Side-chain replacements in a nanobody designed against TnpV

Target, the TnpV protein of Ructibacterium gallinarum: MTELTYTQNGDYLMPDLTAEVQSQRIGKYGMIRLKFLKNNRRSLYSAMKIKGTLMEHLTEMDKIAREQVEGMVSQMAQAESVTEQMKADNPLEWTRRMNNFKHSAEEIVISSLLHS

Starting binder, a 126-residue nanobody: QVQLVESGGGLVQAGGSLRLSCAVSGRYSGSLSVGWFRQAPGKEREFVAGIISSGGSTYVADSAKGRFTISRDNAKNSVYLQMDSLKPEDTALYYCAASYLDRPEYIGRALPYLYWGQGTQVTVSS

Predicted starting complex, target first:
Amino acid sequence: MTELTYTQNGDYLMPDLTAEVQSQRIGKYGMIRLKFLKNNRRSLYSAMKIKGTLMEHLTEMDKIAREQVEGMVSQMAQAESVTEQMKADNPLEWTRRMNNFKHSAEEIVISSLLHS
Amino acid sequence: QVQLVESGGGLVQAGGSLRLSCAVSGRYSGSLSVGWFRQAPGKEREFVAGIISSGGSTYVADSAKGRFTISRDNAKNSVYLQMDSLKPEDTALYYCAASYLDRPEYIGRALPYLYWGQGTQVTVSS
Repeated sequence: MTELTYTQNGDYLMPDLTAEVQSQRIGKYGMIRLKFLKNNRRSLYSAMKIKGTLMEHLTEMDKIAREQVEGMVSQMAQAESVTEQMKADNPLEWTRRMNNFKHSAEEIVISSLLHS
Repeated sequence: QVQLVESGGGLVQAGGSLRLSCAVSGRYSGSLSVGWFRQAPGKEREFVAGIISSGGSTYVADSAKGRFTISRDNAKNSVYLQMDSLKPEDTALYYCAASYLDRPEYIGRALPYLYWGQGTQVTVSS
């Protein structure tokens, strides 16, 4: 699945990162941020590439977004009494509830943080 | 969703004091760190102070250190910015903002916040 291409970097050729390799390095939320910058913040994207700060930005945004989603899901579970006991007693319902919380949290984080 | 409402702004003479309040409400608002920001006309938004959900760790920006104090009352779901020894350069629109990044290493950083209030104006006359 991985396709390798190369980019000149001074006197050396370096492999370009494919979408699959980029996702492994910067994470799901980092990839969402990257796509947004490339499509909607072209000047900022280009500036970060020139300064060599793009990958650092993307990995930090992924970490921040991930921790926000996890924190929000934890609060949703607490507020709606979705507990470890419920997981033991009804694992299918627990999974459904937790997935719904995650989808709701991601929608907020993507719109507020990653697409800003 | 989480809603933040600022109050307590107004006009005050230099050297005076104001206490800003940020009322935090809405579903899933239980473990939020809160930051105060300000924006003067023609300037970038600036971090002023932050506090974790427990109230046990706070940070105040250098421009306000010694003059501003952040605190919270979790029984009232409110966060306060006590502003003393006010100067004309403190004039700005003050915002509170909230995040689930609820650890001490994040509260002194200008990190992305998920929820923002509409702001309360503070004007300090000379």

The site is helical, combining nonpolar target residues (M61, I64, M72, M76, A79, I108, V109, L113) with polar and charged ones (E60, K63, E67, Q68, Q75, S112). The binder engages it through CDR1 (positions 27–31) and CDR3 (99–115), numbered sequentially rather than by an antibody scheme. All structures and binding effects here are computed, and none has been measured. Each variant is built on and compared with the incumbent, the best design so far.

1. The R109->K/L114->N change is predicted to help. Binder L114 lies against target Q68, V109 and L113, whereas N114 hydrogen-bonds to target Q68 and S112, suggesting that an amide suits this polar spot. Salt bridges to target E60 (from position 109) and E80 (from R27) are lost, while binder Y28 and Y100 reach target I108. Both replacements are carried forward.

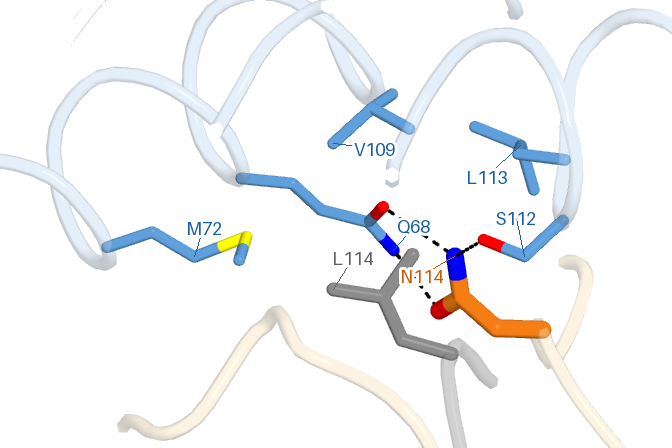
L114->N beside target Q68, V109, S112 and L113, with the old side chain gray, the new one orange and target residues blue. Dashes in these pictures mark polar contacts in a single prediction; only those that persist from model to model count as bonds in the text.

2. Variant L101->E/Y106->R/Y115->I shows a large loss in predicted affinity. In the incumbent, binder L101 touches target E67, Y106 hydrogen-bonds to it, and Y115 rests on target S112. The variant cannot be placed reliably, so its contacts are unknown, though a glutamate near E67 could be repelled.

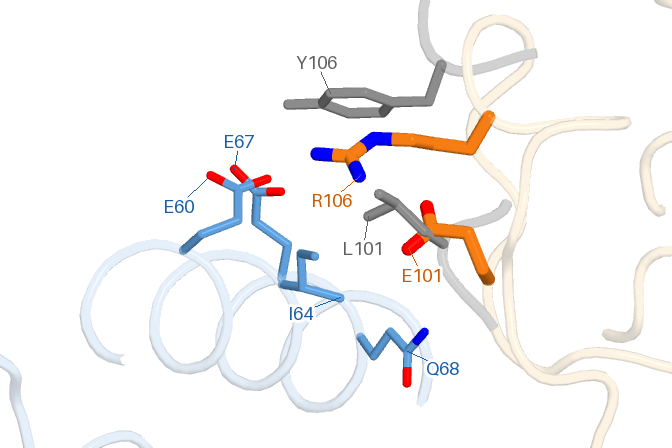
Y106->R and L101->E with target E60, I64, E67 and Q68.

3. With R103->K/P112->L/N114->M in place, modelled binding is far weaker than for the incumbent. Binder R103 only grazes target E67, but P112 fits against target M61, I64 and L113. Methionine cannot reproduce the hydrogen bonds of N114. Either of the latter replacements could matter, but no dependable pose emerges.

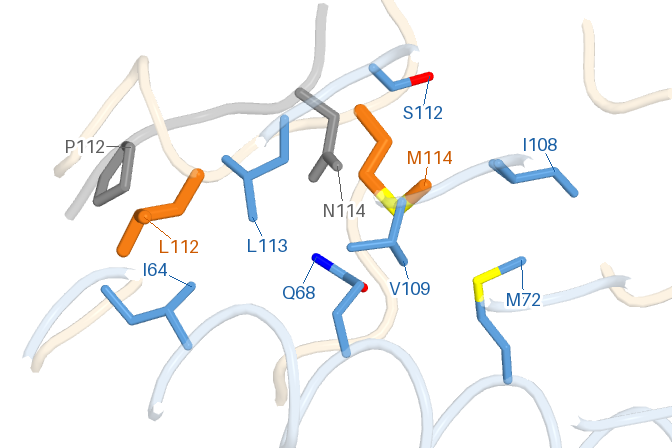
N114->M and P112->L with target I64, Q68, S112 and neighboring residues.

4. The Y28->S/R103->N change is expected to hurt. The ring of binder Y28 covers target M76 and I108, while the small serine finds no lasting partner. The binder adopts a different pose, with N103 hydrogen-bonded to target S112, which apparently does not make up for what is lost.

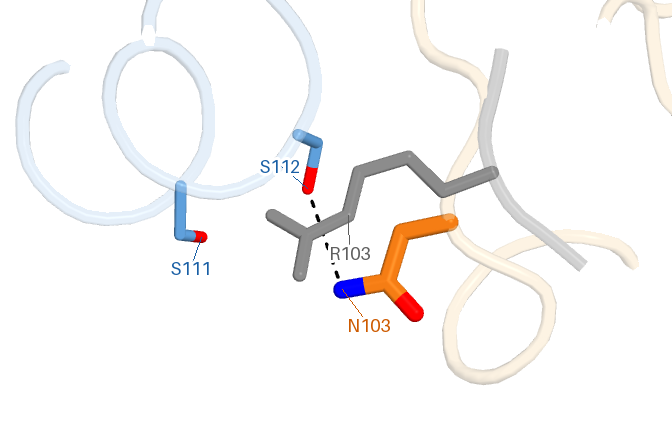
R103->N near target S111 and S112, with the old binder laid onto the new pose.

5. Variant S31->T/R103->K/Y115->T suffers a large drop in computed affinity. Binder T31 touches target Q75 but lacks serine's hydrogen bond to it, and T115 gives up tyrosine's contact with target S112. K103, like the arginine, merely brushes target E67, so the other replacements are the likelier causes.

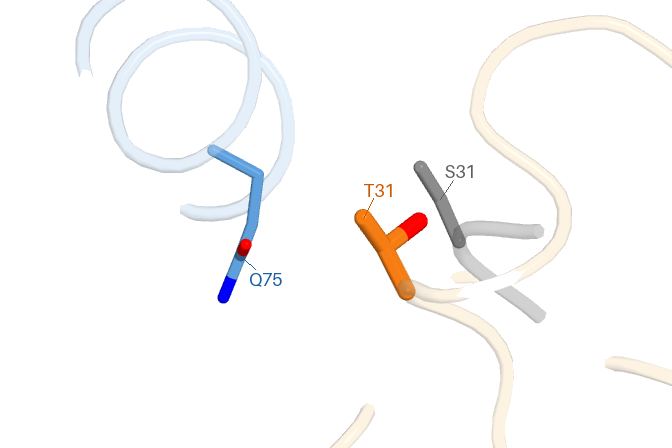
S31->T beside target Q75.

6. With D102->T/R103->K in place, predicted binding is about the same as for the incumbent. Binder position 102 stays marginal to target Q75, and 103 loses its faint contact with target E67. Elsewhere, binder E105 forms a salt bridge with target K63 but also nears the like-charged E67, effects that may offset each other. The incumbent is retained.

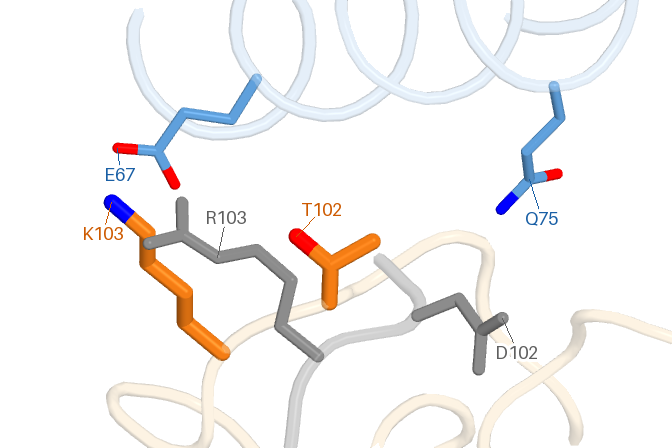
D102->T and R103->K with target E67 and Q75.

7. The Y28->K/Y106->F change hurts badly in the prediction. Binder K28 does not keep tyrosine's hold on target M76 and I108, and F106 lacks the hydroxyl that bonded to target E67. The binder settles in another pose, with F106 against target I108, plausibly because both anchors are gone.

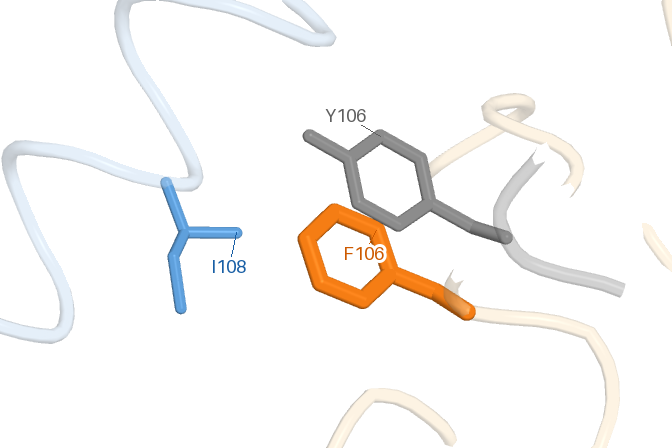
Y106->F near target I108, with the old binder laid onto the new pose.

8. Variant Y100->W/P112->V gives a gain in predicted affinity. Binder W100 meets the same target residues as tyrosine, Q68, M72 and I108, and its larger ring may cover them better. Binder V112 keeps target I64, lets go of M61 and L113, and makes a backbone hydrogen bond to Q68. Binder K109 now pairs with target E60, although Y28 slips off target I108. Both replacements enter the incumbent.

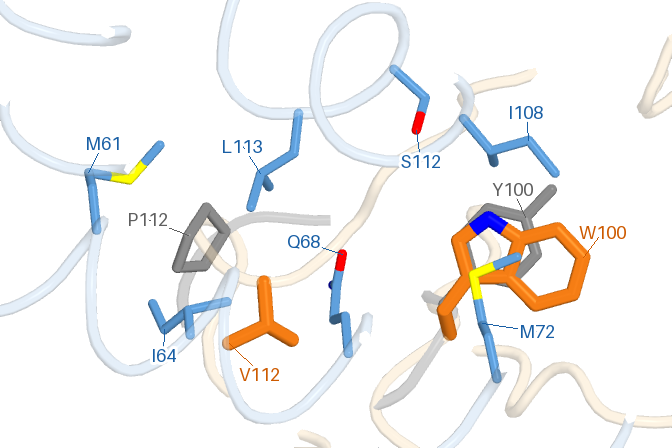
Y100->W and P112->V with target I64, Q68, M72, I108 and neighboring residues.

9. With V112->Y/Y115->S in place, computed binding is much weaker than for the incumbent. Binder Y112 still touches target I64 and hydrogen-bonds to E67, but the backbone bond to Q68 disappears, and S115 loses target S112. The pose shifts, breaking the bonds from binder S31 to target Q75 and binder R103 to target E67. Tyrosine may be too bulky at 112.

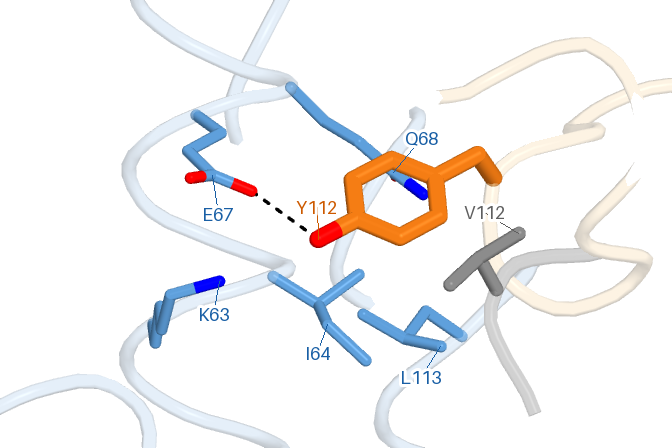
V112->Y with target K63, I64, E67, Q68 and L113.

10. The G30->S/S31->Y/L101->M change is modelled as helpful. Binder Y31 trades serine's hydrogen bond to target Q75 for contact with both Q75 and M76. Flexible M101 spans target I64, E67 and Q68, where leucine reached only E67. Binder Y28 regains target I108, and W100 hydrogen-bonds to target S112. Broader burial is a plausible explanation, while position 30 has no stable contact before or after. All three replacements are kept.

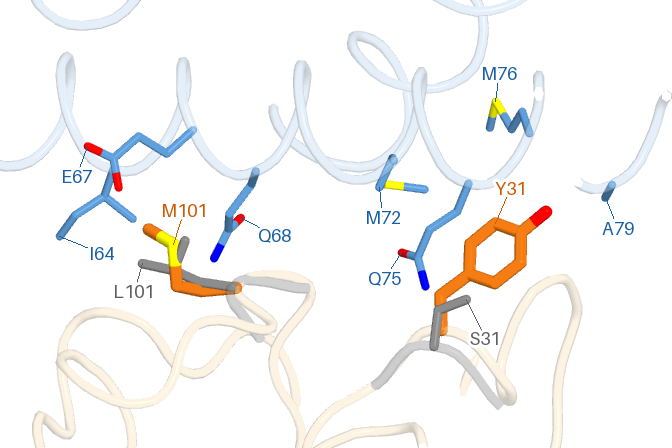
L101->M and S31->Y with target I64, E67, Q68, Q75, M76 and neighboring residues.

11. Variant L111->P/N114->L shows a steep fall in expected affinity, and its placement is uncertain. Binder L111 lies across target E60, M61 and I64; proline shortens that reach and constrains the backbone. Leucine at 114 forfeits the hydrogen bonds to target Q68 and S112, but the starting binder docks with it, so it is unlikely to explain everything.

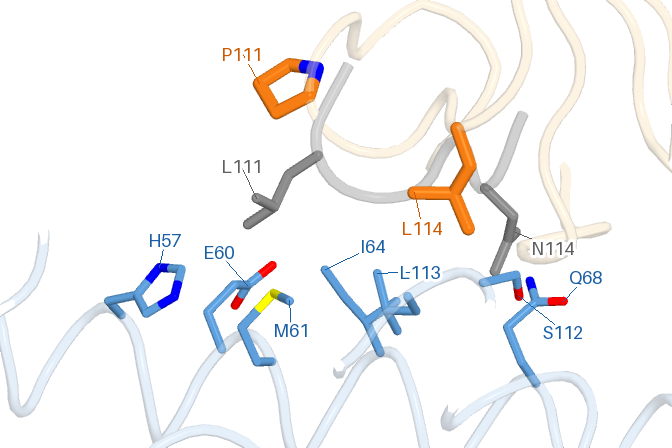
N114->L and L111->P with target E60, M61, I64, Q68, S112 and neighboring residues.

12. With W100->L/N114->T in place, predicted binding is far weaker than for the incumbent. Leucine lacks the broad ring and hydrogen-bond donor of binder W100, and threonine, though polar, is shorter than N114. Both may weaken the grip on target Q68 and S112, but the model offers no trustworthy pose to confirm this.

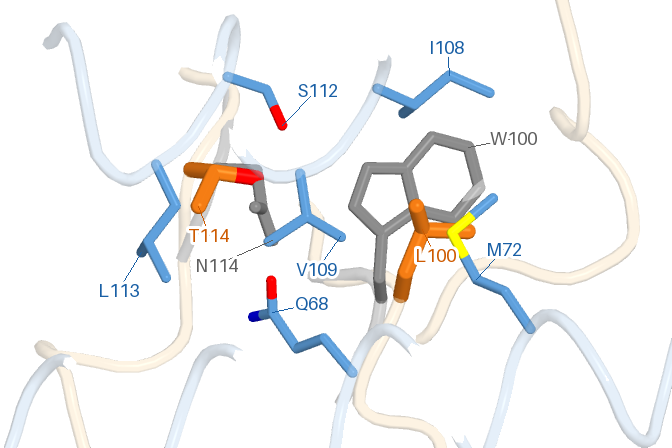
W100->L and N114->T with target Q68, M72, I108 and S112, the variant laid onto the earlier design's pose.

13. The Y31->R/M101->D change is predicted to hurt severely. Binder R31 keeps target Q75 but not M76. D101 abandons methionine's contacts and brings a negative charge close to target E67, which probably repels it. Binder Y28 also loses target M76 and I108, and W100 its bond to target S112.

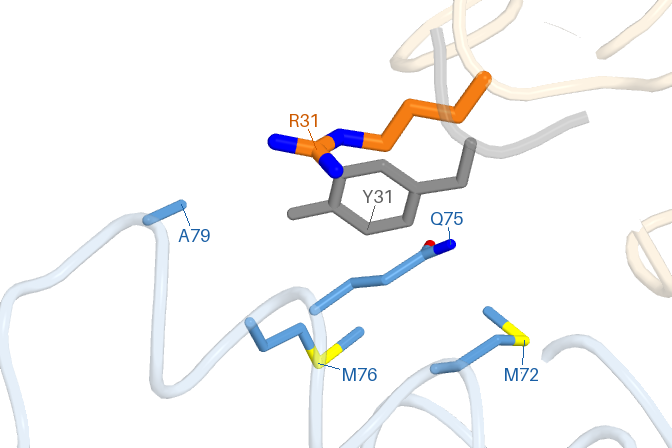
Y31->R with target M72, Q75, M76 and A79.

14. Variant Y28->W/N114->G incurs a large loss in modelled affinity. Binder W28 holds target M76 but not I108, despite its size. G114 has no side chain to bond with target Q68 or S112, and a new bond from binder S99 to Q68 appears insufficient. Binder Y31 also leaves target M76, and the W100 hydrogen bond breaks.

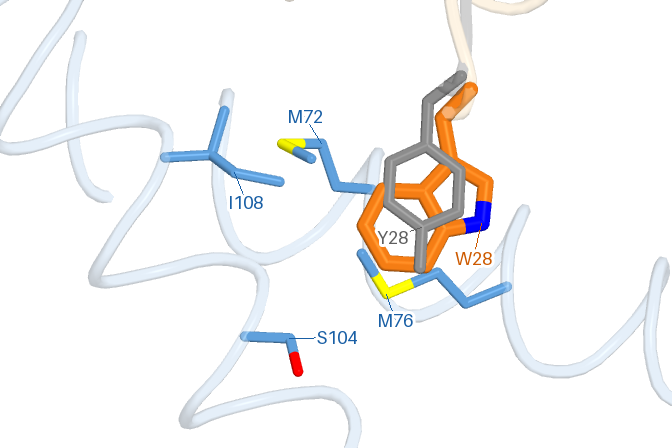
Y28->W near target M72, M76, S104 and I108.

15. With Y31->W/Y115->W in place, computed binding is weaker than for the incumbent. Binder W31 preserves contact with target Q75 and M76, and W115 adds target I108 to S112. However, binder W100 loses its hydrogen bond to target S112, perhaps because the extra bulk disturbs the fit.

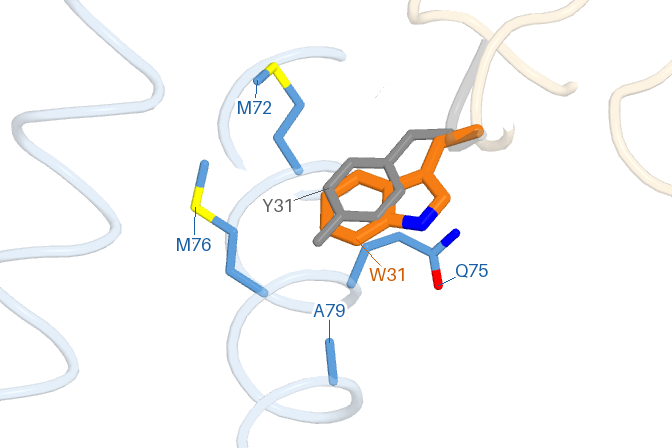
Y31->W with target M72, Q75, M76 and A79.

The best design is variant 10, carrying G30->S/S31->Y/Y100->W/L101->M/R109->K/P112->V/L114->N. It is predicted to bind far better than the starting nanobody, with a confidently modelled interface.

Final sequence: QVQLVESGGGLVQAGGSLRLSCAVSGRYSSYLSVGWFRQAPGKEREFVAGIISSGGSTYVADSAKGRFTISRDNAKNSVYLQMDSLKPEDTALYYCAASWMDRPEYIGKALVYNYWGQGTQVTVSS

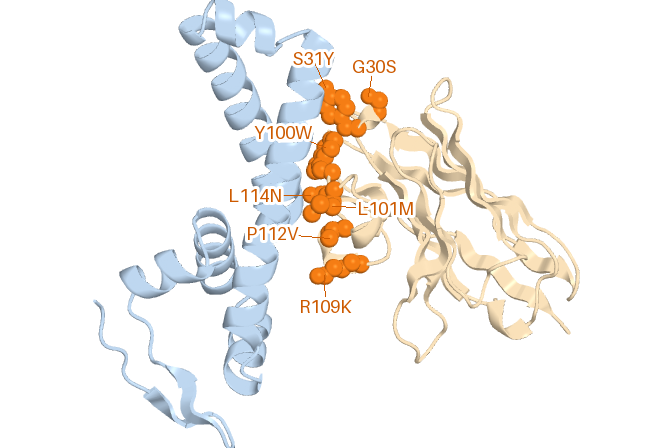
The final complex, with the target pale blue, the binder pale orange and side chains that differ from the start shown as orange spheres.

The predictions favor a binder that covers this target's nonpolar patches while satisfying the polar groups between them, although every variant combines replacements and individual contributions remain inferred. Aromatic binder residues serve one end of the site: Y28 over target M76 and I108, Y31 over Q75 and M76, and W100 over Q68, M72 and I108. Aliphatic binder residues M101, L111 and V112 surround target I64. Binder N114 supplies an amide for target Q68 and S112, with Y115 alongside. Target E60 pairs with binder K109, and target E67 with the charge of binder R103 and the hydroxyl of Y106, though 103 appears tolerant of lysine.

The predictions disfavor variants with an acid at binder position 101, near target E67, and those that replace Y28, Y106, N114 or Y115. They also argue against proline at 111, a smaller side chain at 100, and added bulk beyond valine at 112 or tyrosine at 31.